Side-chain recognition between a nanobody and a Roadblock/LAMTOR2 domain

An oily patch bordered by amides and charges poses a double problem. A binder must cover the nonpolar groups closely while finding partners for the polar groups that it deprives of water. Such a site was presented by a Roadblock/LAMTOR2 domain-containing protein from Parapedobacter, and the binder was a nanobody of 125 residues. All structures and binding effects described here were computed rather than measured, and may be mistaken.

Target sequence: MKNQDDMKAFLENINELVFVVCEANGGAFTAIEGNLGLIAMGDSEESLHTAIREQVNTFFKGKFSGIVRVRTFTDTVLSITPRP

Starting nanobody: QVQLVESGGGSVQAGGSLRLSCAASGRIGSNYFMAWFRQAPGKERENVAVIKWSGGRTYYAESVKGRFTISRDNAKNTVYLQMNSLKPEDTAVYYCAAIEIPSSTKTIDDIKVYWGQGTQVTVSS

Predicted structure:
């Protein structure tokens, strides 16, 4: 069956995955890769990264070659007082 | 259940350009990639370019980077391959593929692929 060989060719060209991190109340983290629909969860940065690696390896059956980019953002709020 | 019809193939001299089109019948959802593959005589089919239907993220084989551009037109349910600076090595049958990633997908084995019939591209020196 040639479908698996074609999927290998497809996968070789997918060489970057981007997970966007959302932090829930209580410090839990969810990371979502929106193109393939991959989801990973952790209660620390270390456990989140481990879960991401596990999810990628599970989906690609250990064949992923490339980079995984984990994007987070932080808000800083500045209060601006009007001047007379 | 997606049907794909490629067009735009033909013969061209080296250094020339061609634009392939792939019209899809049926709904292409946000959980799809569209792709071009090619197969030269006596060679294995290889992926040339991939585009995520939503968001437009693209991927290219190294052999075509900088020369080929994949794009989409959502309104026409159509994906394109602009091929510039063509070389005799680009001679092949080019196939359009729709790659569906169902929400229940756990591994790459769960992906569904729909193929077009192919269009011939011949580049003469």
């Amino acid at each position: 069956m040639k479908n698996q060989d074609d999927m290998k060719a497809f996968l070789e060209n997918i060489n970057e995955l981007v997970f966007v991190v959302c932090e829930a109340n209580g410090g839990a983290f969810t990371a979502i890769e929106g193109n393939l629909g991959l989801i990973a969860m952790g209660d620390s940065e270390e456990s989140l990264h481990t879960a991401i690696r596990e999810q990628v390896n599970t989906f690609f059956k250990g064949k992923f070659s490339g980079i995984v980019r984990v994007r987070t953002f932080t808000d800083t709020v500045l209060s601006i007082t009007p001047r007379p | 259940q997606v049907q794909l019809v490629e067009s735009g193939g033909g013969s061209v001299q080296a250094g020339g350009s061609l634009r392939l089109s792939c019209a899809a019948s049926g709904r292409i959802g946000s959980n799809y990639f569209m792709a071009w593959f090619r197969q030269a005589p006596g060679k294995e089919r290889e992926n040339v370019a991939v585009i995520k239907w939503s968001g437009g993220r693209t991927y290219y084989a190294e052999s075509v980077k900088g020369r080929f551009t994949i794009s989409r037109d959502n309104a026409k349910n159509t994906v394109y391959l602009q091929m510039n600076s063509l070389k005799p090595e680009d001679t092949a049958v080019y196939y359009c593929a729709a790659i569906e990633i169902p929400s229940s997908t756990k591994t790459i084995d769960d992906i569904k692929v729909y193929w077009g019939q192919g269009t011939q591209v011949t580049v003469s020196s």

Residues were numbered sequentially along each chain, not by an antibody scheme. The site comprised helical target residues, including Met7, Phe10 and Phe59, the strand residue Glu16, and loop residues such as Asn35, Leu36 and Lys61. The nanobody met them with its framework and its three binding loops, CDR1 to CDR3. Each step altered the running best and was compared with it.

Step 1. Changing binder Tyr59 to Asn and Ile99 to Tyr made for a far worse predicted binder. Tyr59, in CDR2, had lain against target Asn13 and Ile14 and hydrogen-bonded to the Glu16 backbone, while Ile99, in CDR3, had met target Phe10. The variant had no reliable modelled pose. Shortening one side chain and enlarging the other could each have spoiled the fit.

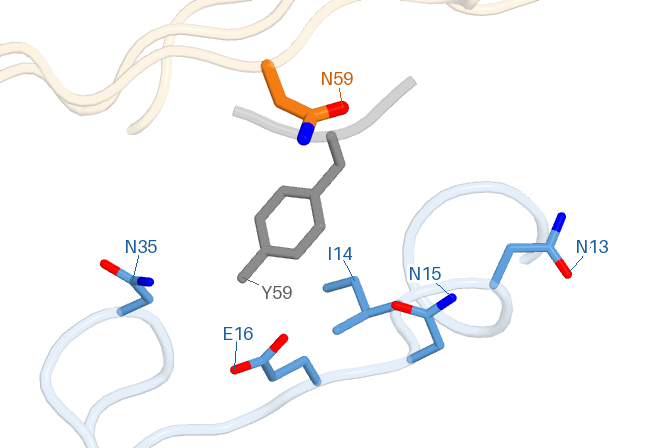
Tyr59 to Asn near target Asn13, Ile14 and Glu16, with the old side chain gray, the new one orange and target residues blue. Each close-up shows one of several predicted models, with close polar atoms joined by dashes; the description keeps to bonds found in a majority of the models.

Step 2. Following substitution of binder Ile99 to Gln alone, the complex showed severely impaired binding in the prediction. No dependable pose emerged. An amide had replaced the hydrocarbon beside target Phe10, which suggested that this spot could not repay the cost of stripping water from a polar group.

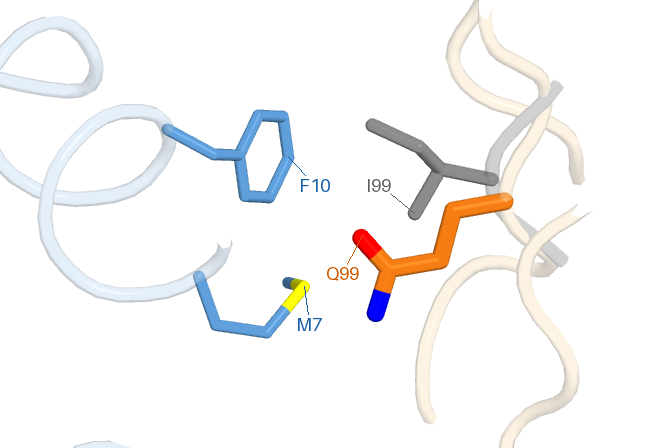
Ile99 to Gln, laid onto the earlier pose, with target Met7 and Phe10.

Step 3. Exchanging binder Val50 for Ile left the nanobody a stronger predicted binder, and it became the running best. In CDR2, valine had rested against target Phe10, whereas isoleucine only grazed Phe10 and Ile14. Elsewhere, binder Thr107 gained contact with target Thr58, and binder Ile111 lost contact with Met7. The added carbon suited the oily surroundings, but the contacts did not clearly explain the gain.

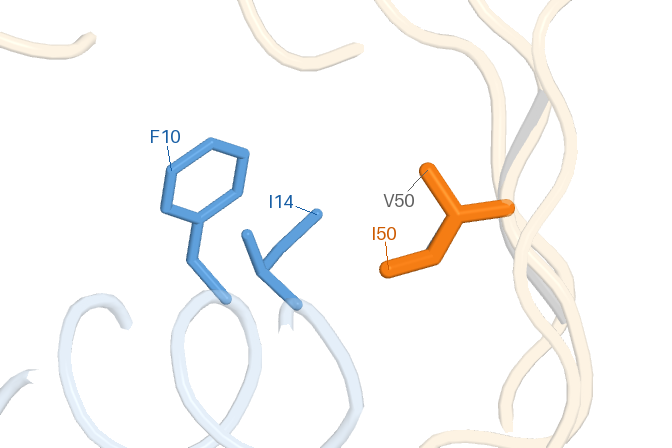
Val50 to Ile, with target Phe10 and Ile14.

Step 4. Substitution of binder Ile99 to Leu made for a better binder in the model and was carried forward. Both isomers touched target Phe10, so no new partner accounted for the improvement. Leucine branches farther from the backbone and may have settled more comfortably against the ring.

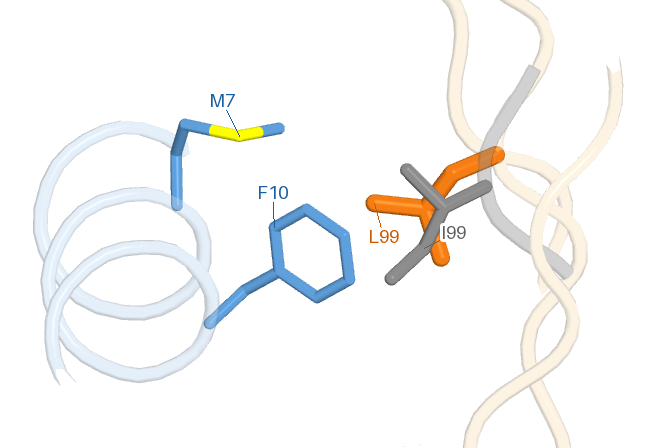
Ile99 to Leu, with target Met7 and Phe10.

Step 5. After binder Gly55 was changed to Ser and Ile108 to Tyr, the complex showed improved predicted binding, and both substitutions entered the running best. In CDR2, glycine had made no lasting contact, but serine hydrogen-bonded to target Asn35, and nearby binder Lys52 gained a bond to the target Gly34 backbone. In CDR3, Tyr108 kept isoleucine's contacts with target Leu11, Phe59 and Lys61, along with its backbone-to-backbone hydrogen bond to Phe59, and also reached Met7 and Phe60. Either the polar bonds or the broader packing could have helped.

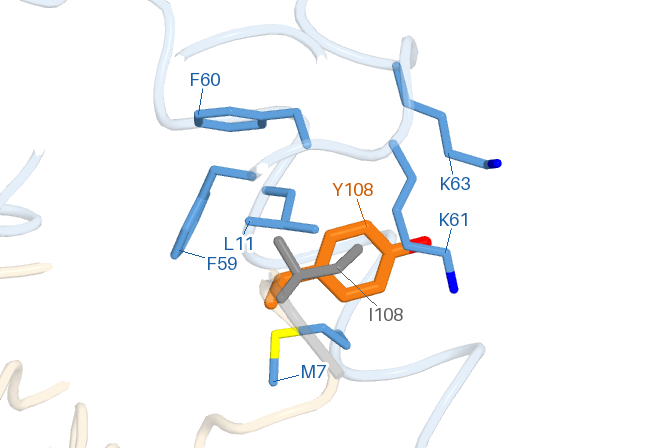
Ile108 to Tyr, with target Met7, Leu11, Phe59, Phe60 and Lys61.

Step 6. Replacing binder Tyr59 with Arg and Leu99 with Ala left a much weaker predicted binder. Arginine kept the bond to the target Glu16 backbone and added a salt bridge to Glu16 and a hydrogen bond to Asn15, but gave up the packing against Asn13 and Ile14. Alanine still touched target Phe10. Binder Ala35 and Phe37 now met that ring too, while framework contacts with target Asp6 and Ala9 were lost. The new polar bonds apparently could not offset poorer nonpolar packing, though neither substitution was isolated.

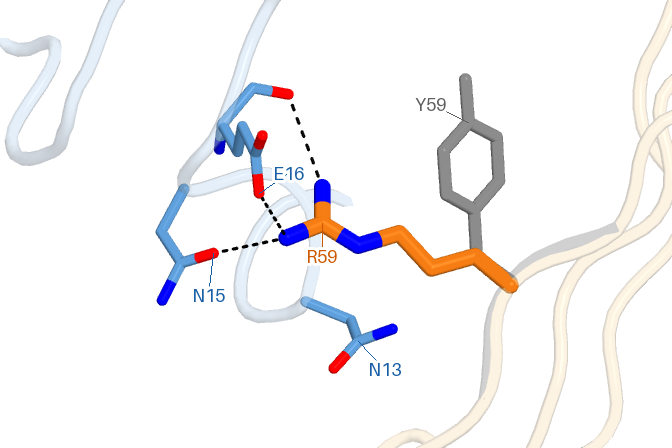
Tyr59 to Arg, with the old binder laid onto the new pose, beside target Asn13, Asn15 and Glu16.

Step 7. Changing binder Ser55 to Gln made for a worse predicted binder. The hydrogen bond to target Asn35 gave way to a glancing contact. Glutamine can form such bonds, but its longer, more flexible side chain probably placed the amide poorly for so close a partner.

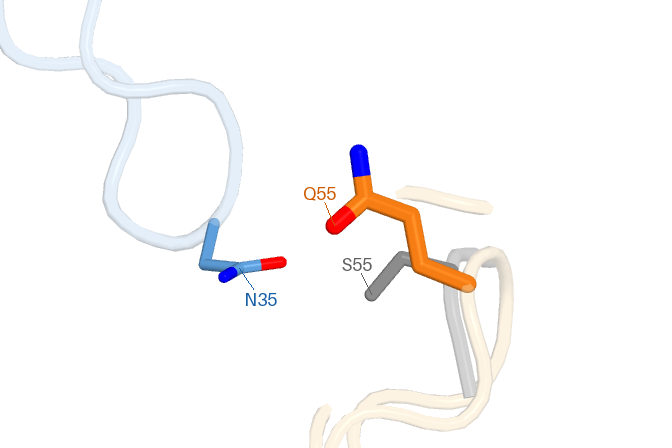
Ser55 to Gln, with target Asn35.

Step 8. Following substitution of binder Phe33 to Tyr, modelled binding was impaired. This CDR1 ring kept its contacts with target Phe10, Asn35 and Leu36 and added Ile14, but binder Lys52 lost its bond to the target Gly34 backbone. The hydroxyl may have been awkward to bury among these largely oily neighbours, or may have disturbed the lysine.

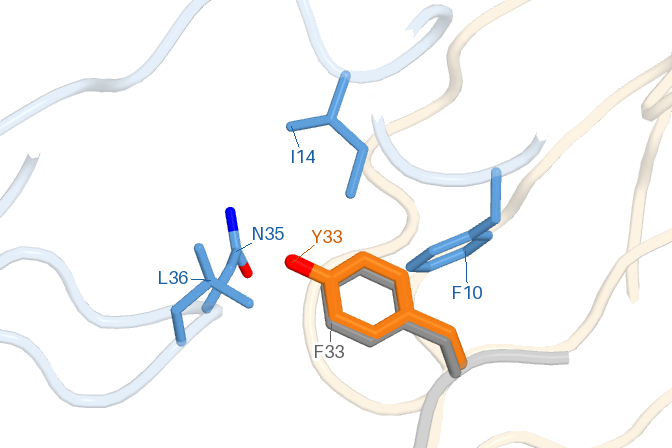
Phe33 to Tyr, with target Phe10, Ile14, Asn35 and Leu36.

Step 9. Exchanging binder Tyr108 for Val and Val113 for Thr left the nanobody a weaker binder by prediction. Val108 preserved the backbone bond to target Phe59 and still met Met7, Leu11 and Lys61, but no longer packed against Phe59 or Phe60. Position 113, also in CDR3, merely brushed target Met7 before and after. Lost aromatic packing was the likelier cause, although the threonine could not be excluded.

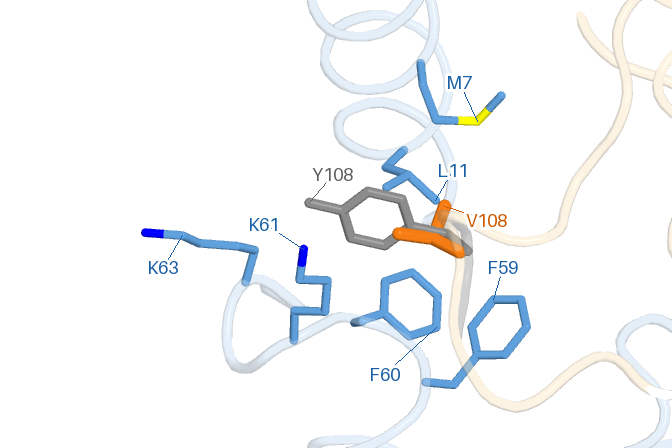
Tyr108 to Val, with target Met7, Leu11, Phe59, Phe60 and Lys61.

Step 10. Substitution of binder Tyr59 to Gln and Ile111 to Tyr was predicted to make a far worse binder. The model could not place the variant with confidence. Glutamine lacked the flat ring that had covered target Asn13 and Ile14, and a bulky phenol had replaced the CDR3 isoleucine beside target Met7. Either might have been responsible.

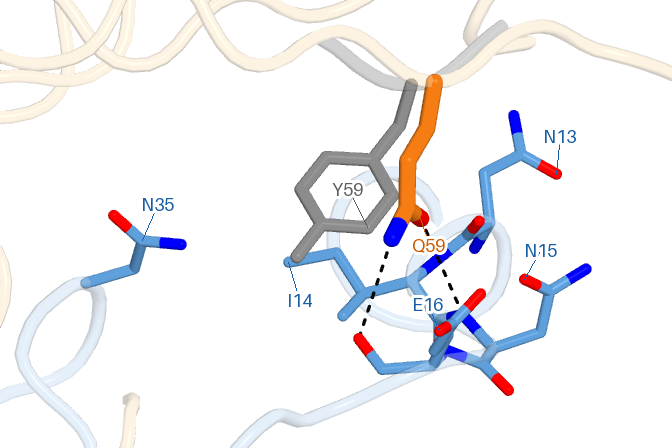
Tyr59 to Gln, with target Asn13, Ile14 and Glu16.

Step 11. After binder Tyr108 was changed to Phe, the complex showed impaired binding in the calculation. Phenylalanine retained the same target partners and the backbone bond to Phe59. The comparison pointed to a benefit from the hydroxyl, but the contacts did not reveal its origin.

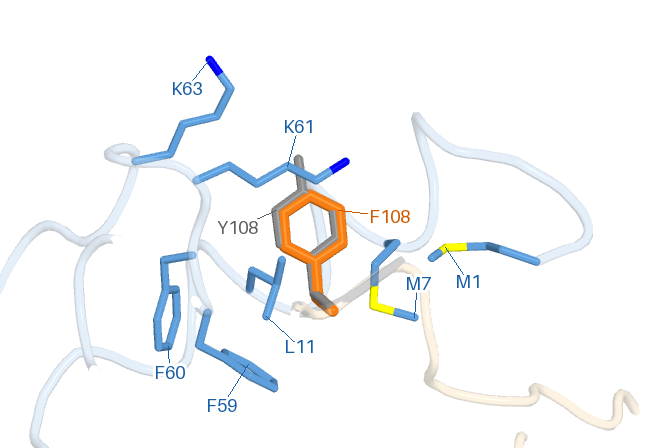
Tyr108 to Phe, with target Met7, Leu11, Phe59, Phe60 and Lys61.

Step 12. Replacing binder Tyr108 with Asn and Ile111 with Leu left a much weaker predicted binder. No trustworthy pose was found. A small amide seemed a poor cover for target Met7, Leu11, Phe59 and Phe60, although the altered branching at position 111, beside Met7, might also have contributed.

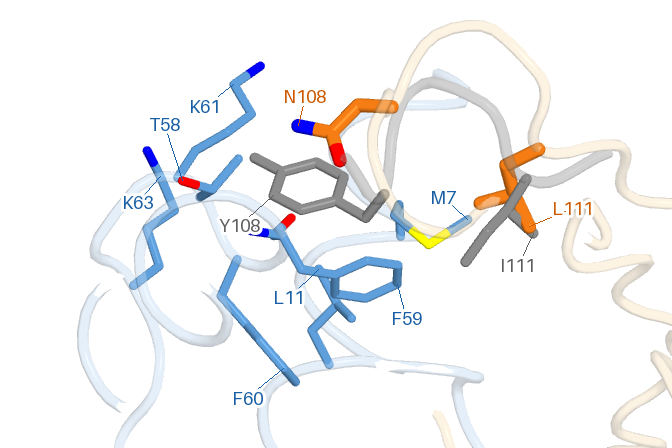
Tyr108 to Asn and Ile111 to Leu, laid onto the earlier pose, with target Met7, Leu11, Phe59 and Phe60.

Step 13. Changing binder Tyr59 to Glu and Leu99 to Phe made for a far worse binder in the model. The arrangement of the complex became uncertain. Glutamate removed the ring and would have brought negative charge near target Glu16, while phenylalanine demanded more room beside target Phe10. Their effects could not be separated.

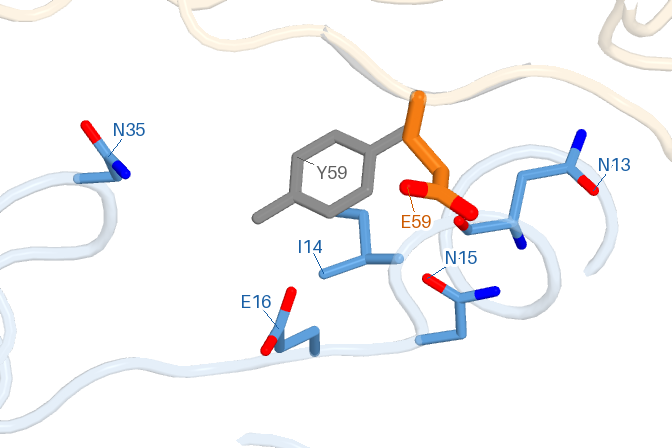
Tyr59 to Glu, laid onto the earlier pose, with target Asn13, Ile14 and Glu16.

Step 14. Following substitution of binder Asp109 to Gln, predicted binding was greatly impaired. This CDR3 aspartate had lain against target Lys61 and formed a salt bridge with it, and the variant found no convincing pose. A longer, neutral amide could not supply the same attraction, which suggested that the charge pair helped anchor the loop.

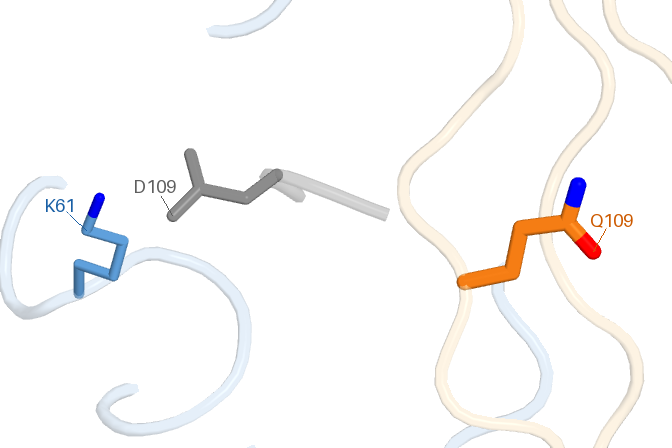
Asp109 to Gln, laid onto the earlier pose, with target Lys61.

Step 15. Exchanging binder Tyr59 for Ser and Ile101 for Leu left the nanobody a far weaker predicted binder. Its placement on the target was unresolved. Serine retained a hydroxyl but was presumably too short to reach the target Glu16 backbone or cover Ile14. The CDR3 substitution might also have upset Ile101's contact with target Leu36.

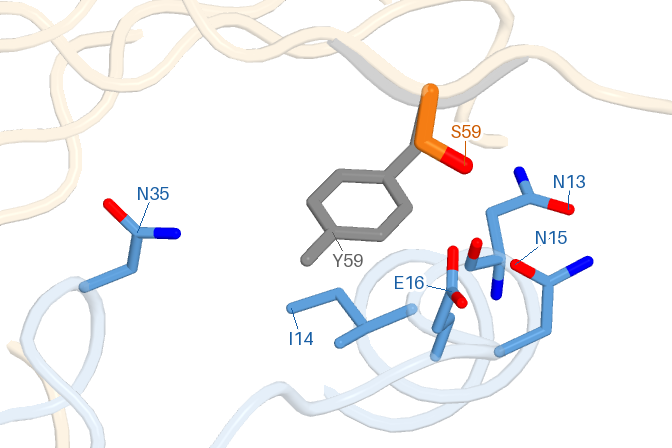
Tyr59 to Ser, laid onto the earlier pose, with target Asn13, Ile14 and Glu16.

Step 16. Substitution of binder Leu99 to Phe and Ile111 to Trp made for an essentially unchanged predicted binder, and the running best stood. Phe99 met target Met7 as well as Phe10, and Trp111 spread from Met7 to Phe10, Leu36 and Phe59. However, binder Ile101 lost target Leu36, and binder Thr105 and Thr107 lost target Phe59. The larger rings seemed to trade old contacts for new ones. Their tolerance here also hinted that Glu59 had been the greater liability in step 13.

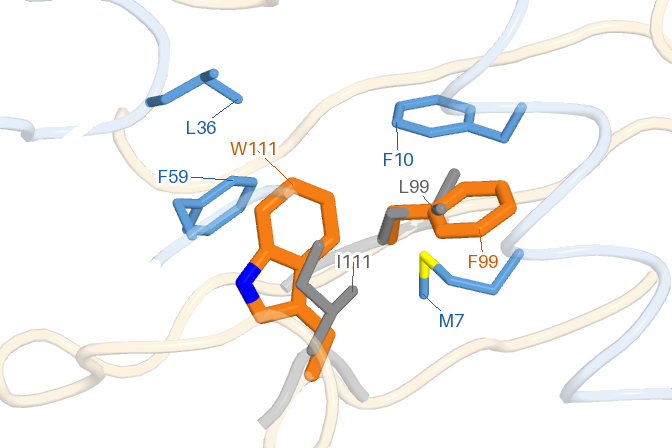
Ile111 to Trp and Leu99 to Phe, with target Met7, Phe10, Leu36 and Phe59.

The best design overall was that of step 5, carrying Val50 to Ile, Gly55 to Ser, Ile99 to Leu and Ile108 to Tyr. It had a confidently modelled interface and was predicted to bind far better than the starting nanobody.

Final nanobody: QVQLVESGGGSVQAGGSLRLSCAASGRIGSNYFMAWFRQAPGKERENVAIIKWSSGRTYYAESVKGRFTISRDNAKNTVYLQMNSLKPEDTAVYYCAALEIPSSTKTYDDIKVYWGQGTQVTVSS

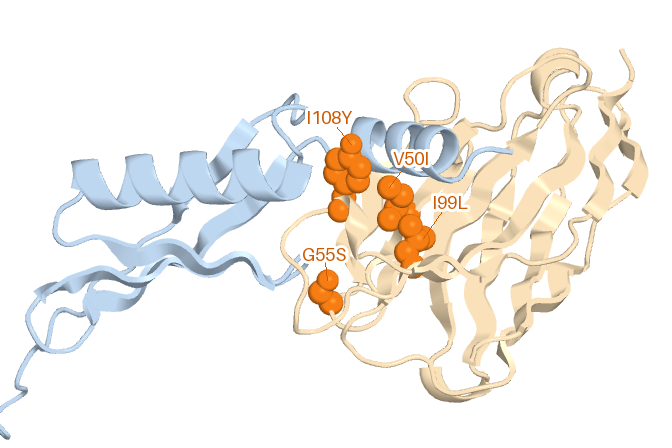
The final complex, with the target pale blue, the binder pale orange and side chains differing from the start as orange spheres.

The predictions favored a well-fitted nonpolar cover for target Phe10, supplied by binder Phe33, Ile50 and Leu99. Over target Met7, Leu11, Phe59 and Phe60, they favored a large aromatic residue at binder position 108, with tyrosine preferred to phenylalanine. At the polar rim, they favored a short hydrogen-bonding Ser55 beside target Asn35 and a negatively charged Asp109 opposite target Lys61. Binder Tyr59, which combined packing with a bond to the target backbone, appeared worth keeping: every variant lacking it fared far worse, although each carried a second substitution.

The changes to avoid, on these predictions, were an amide at binder position 99, a hydroxyl on the ring at 33, a longer side chain at 55, and loss of the charge at 109 or, probably, the ring at 108. Extra bulk at 99 and 111 together brought no gain. The modelled target favored close packing and well-placed polar partners over the mere addition of contacts.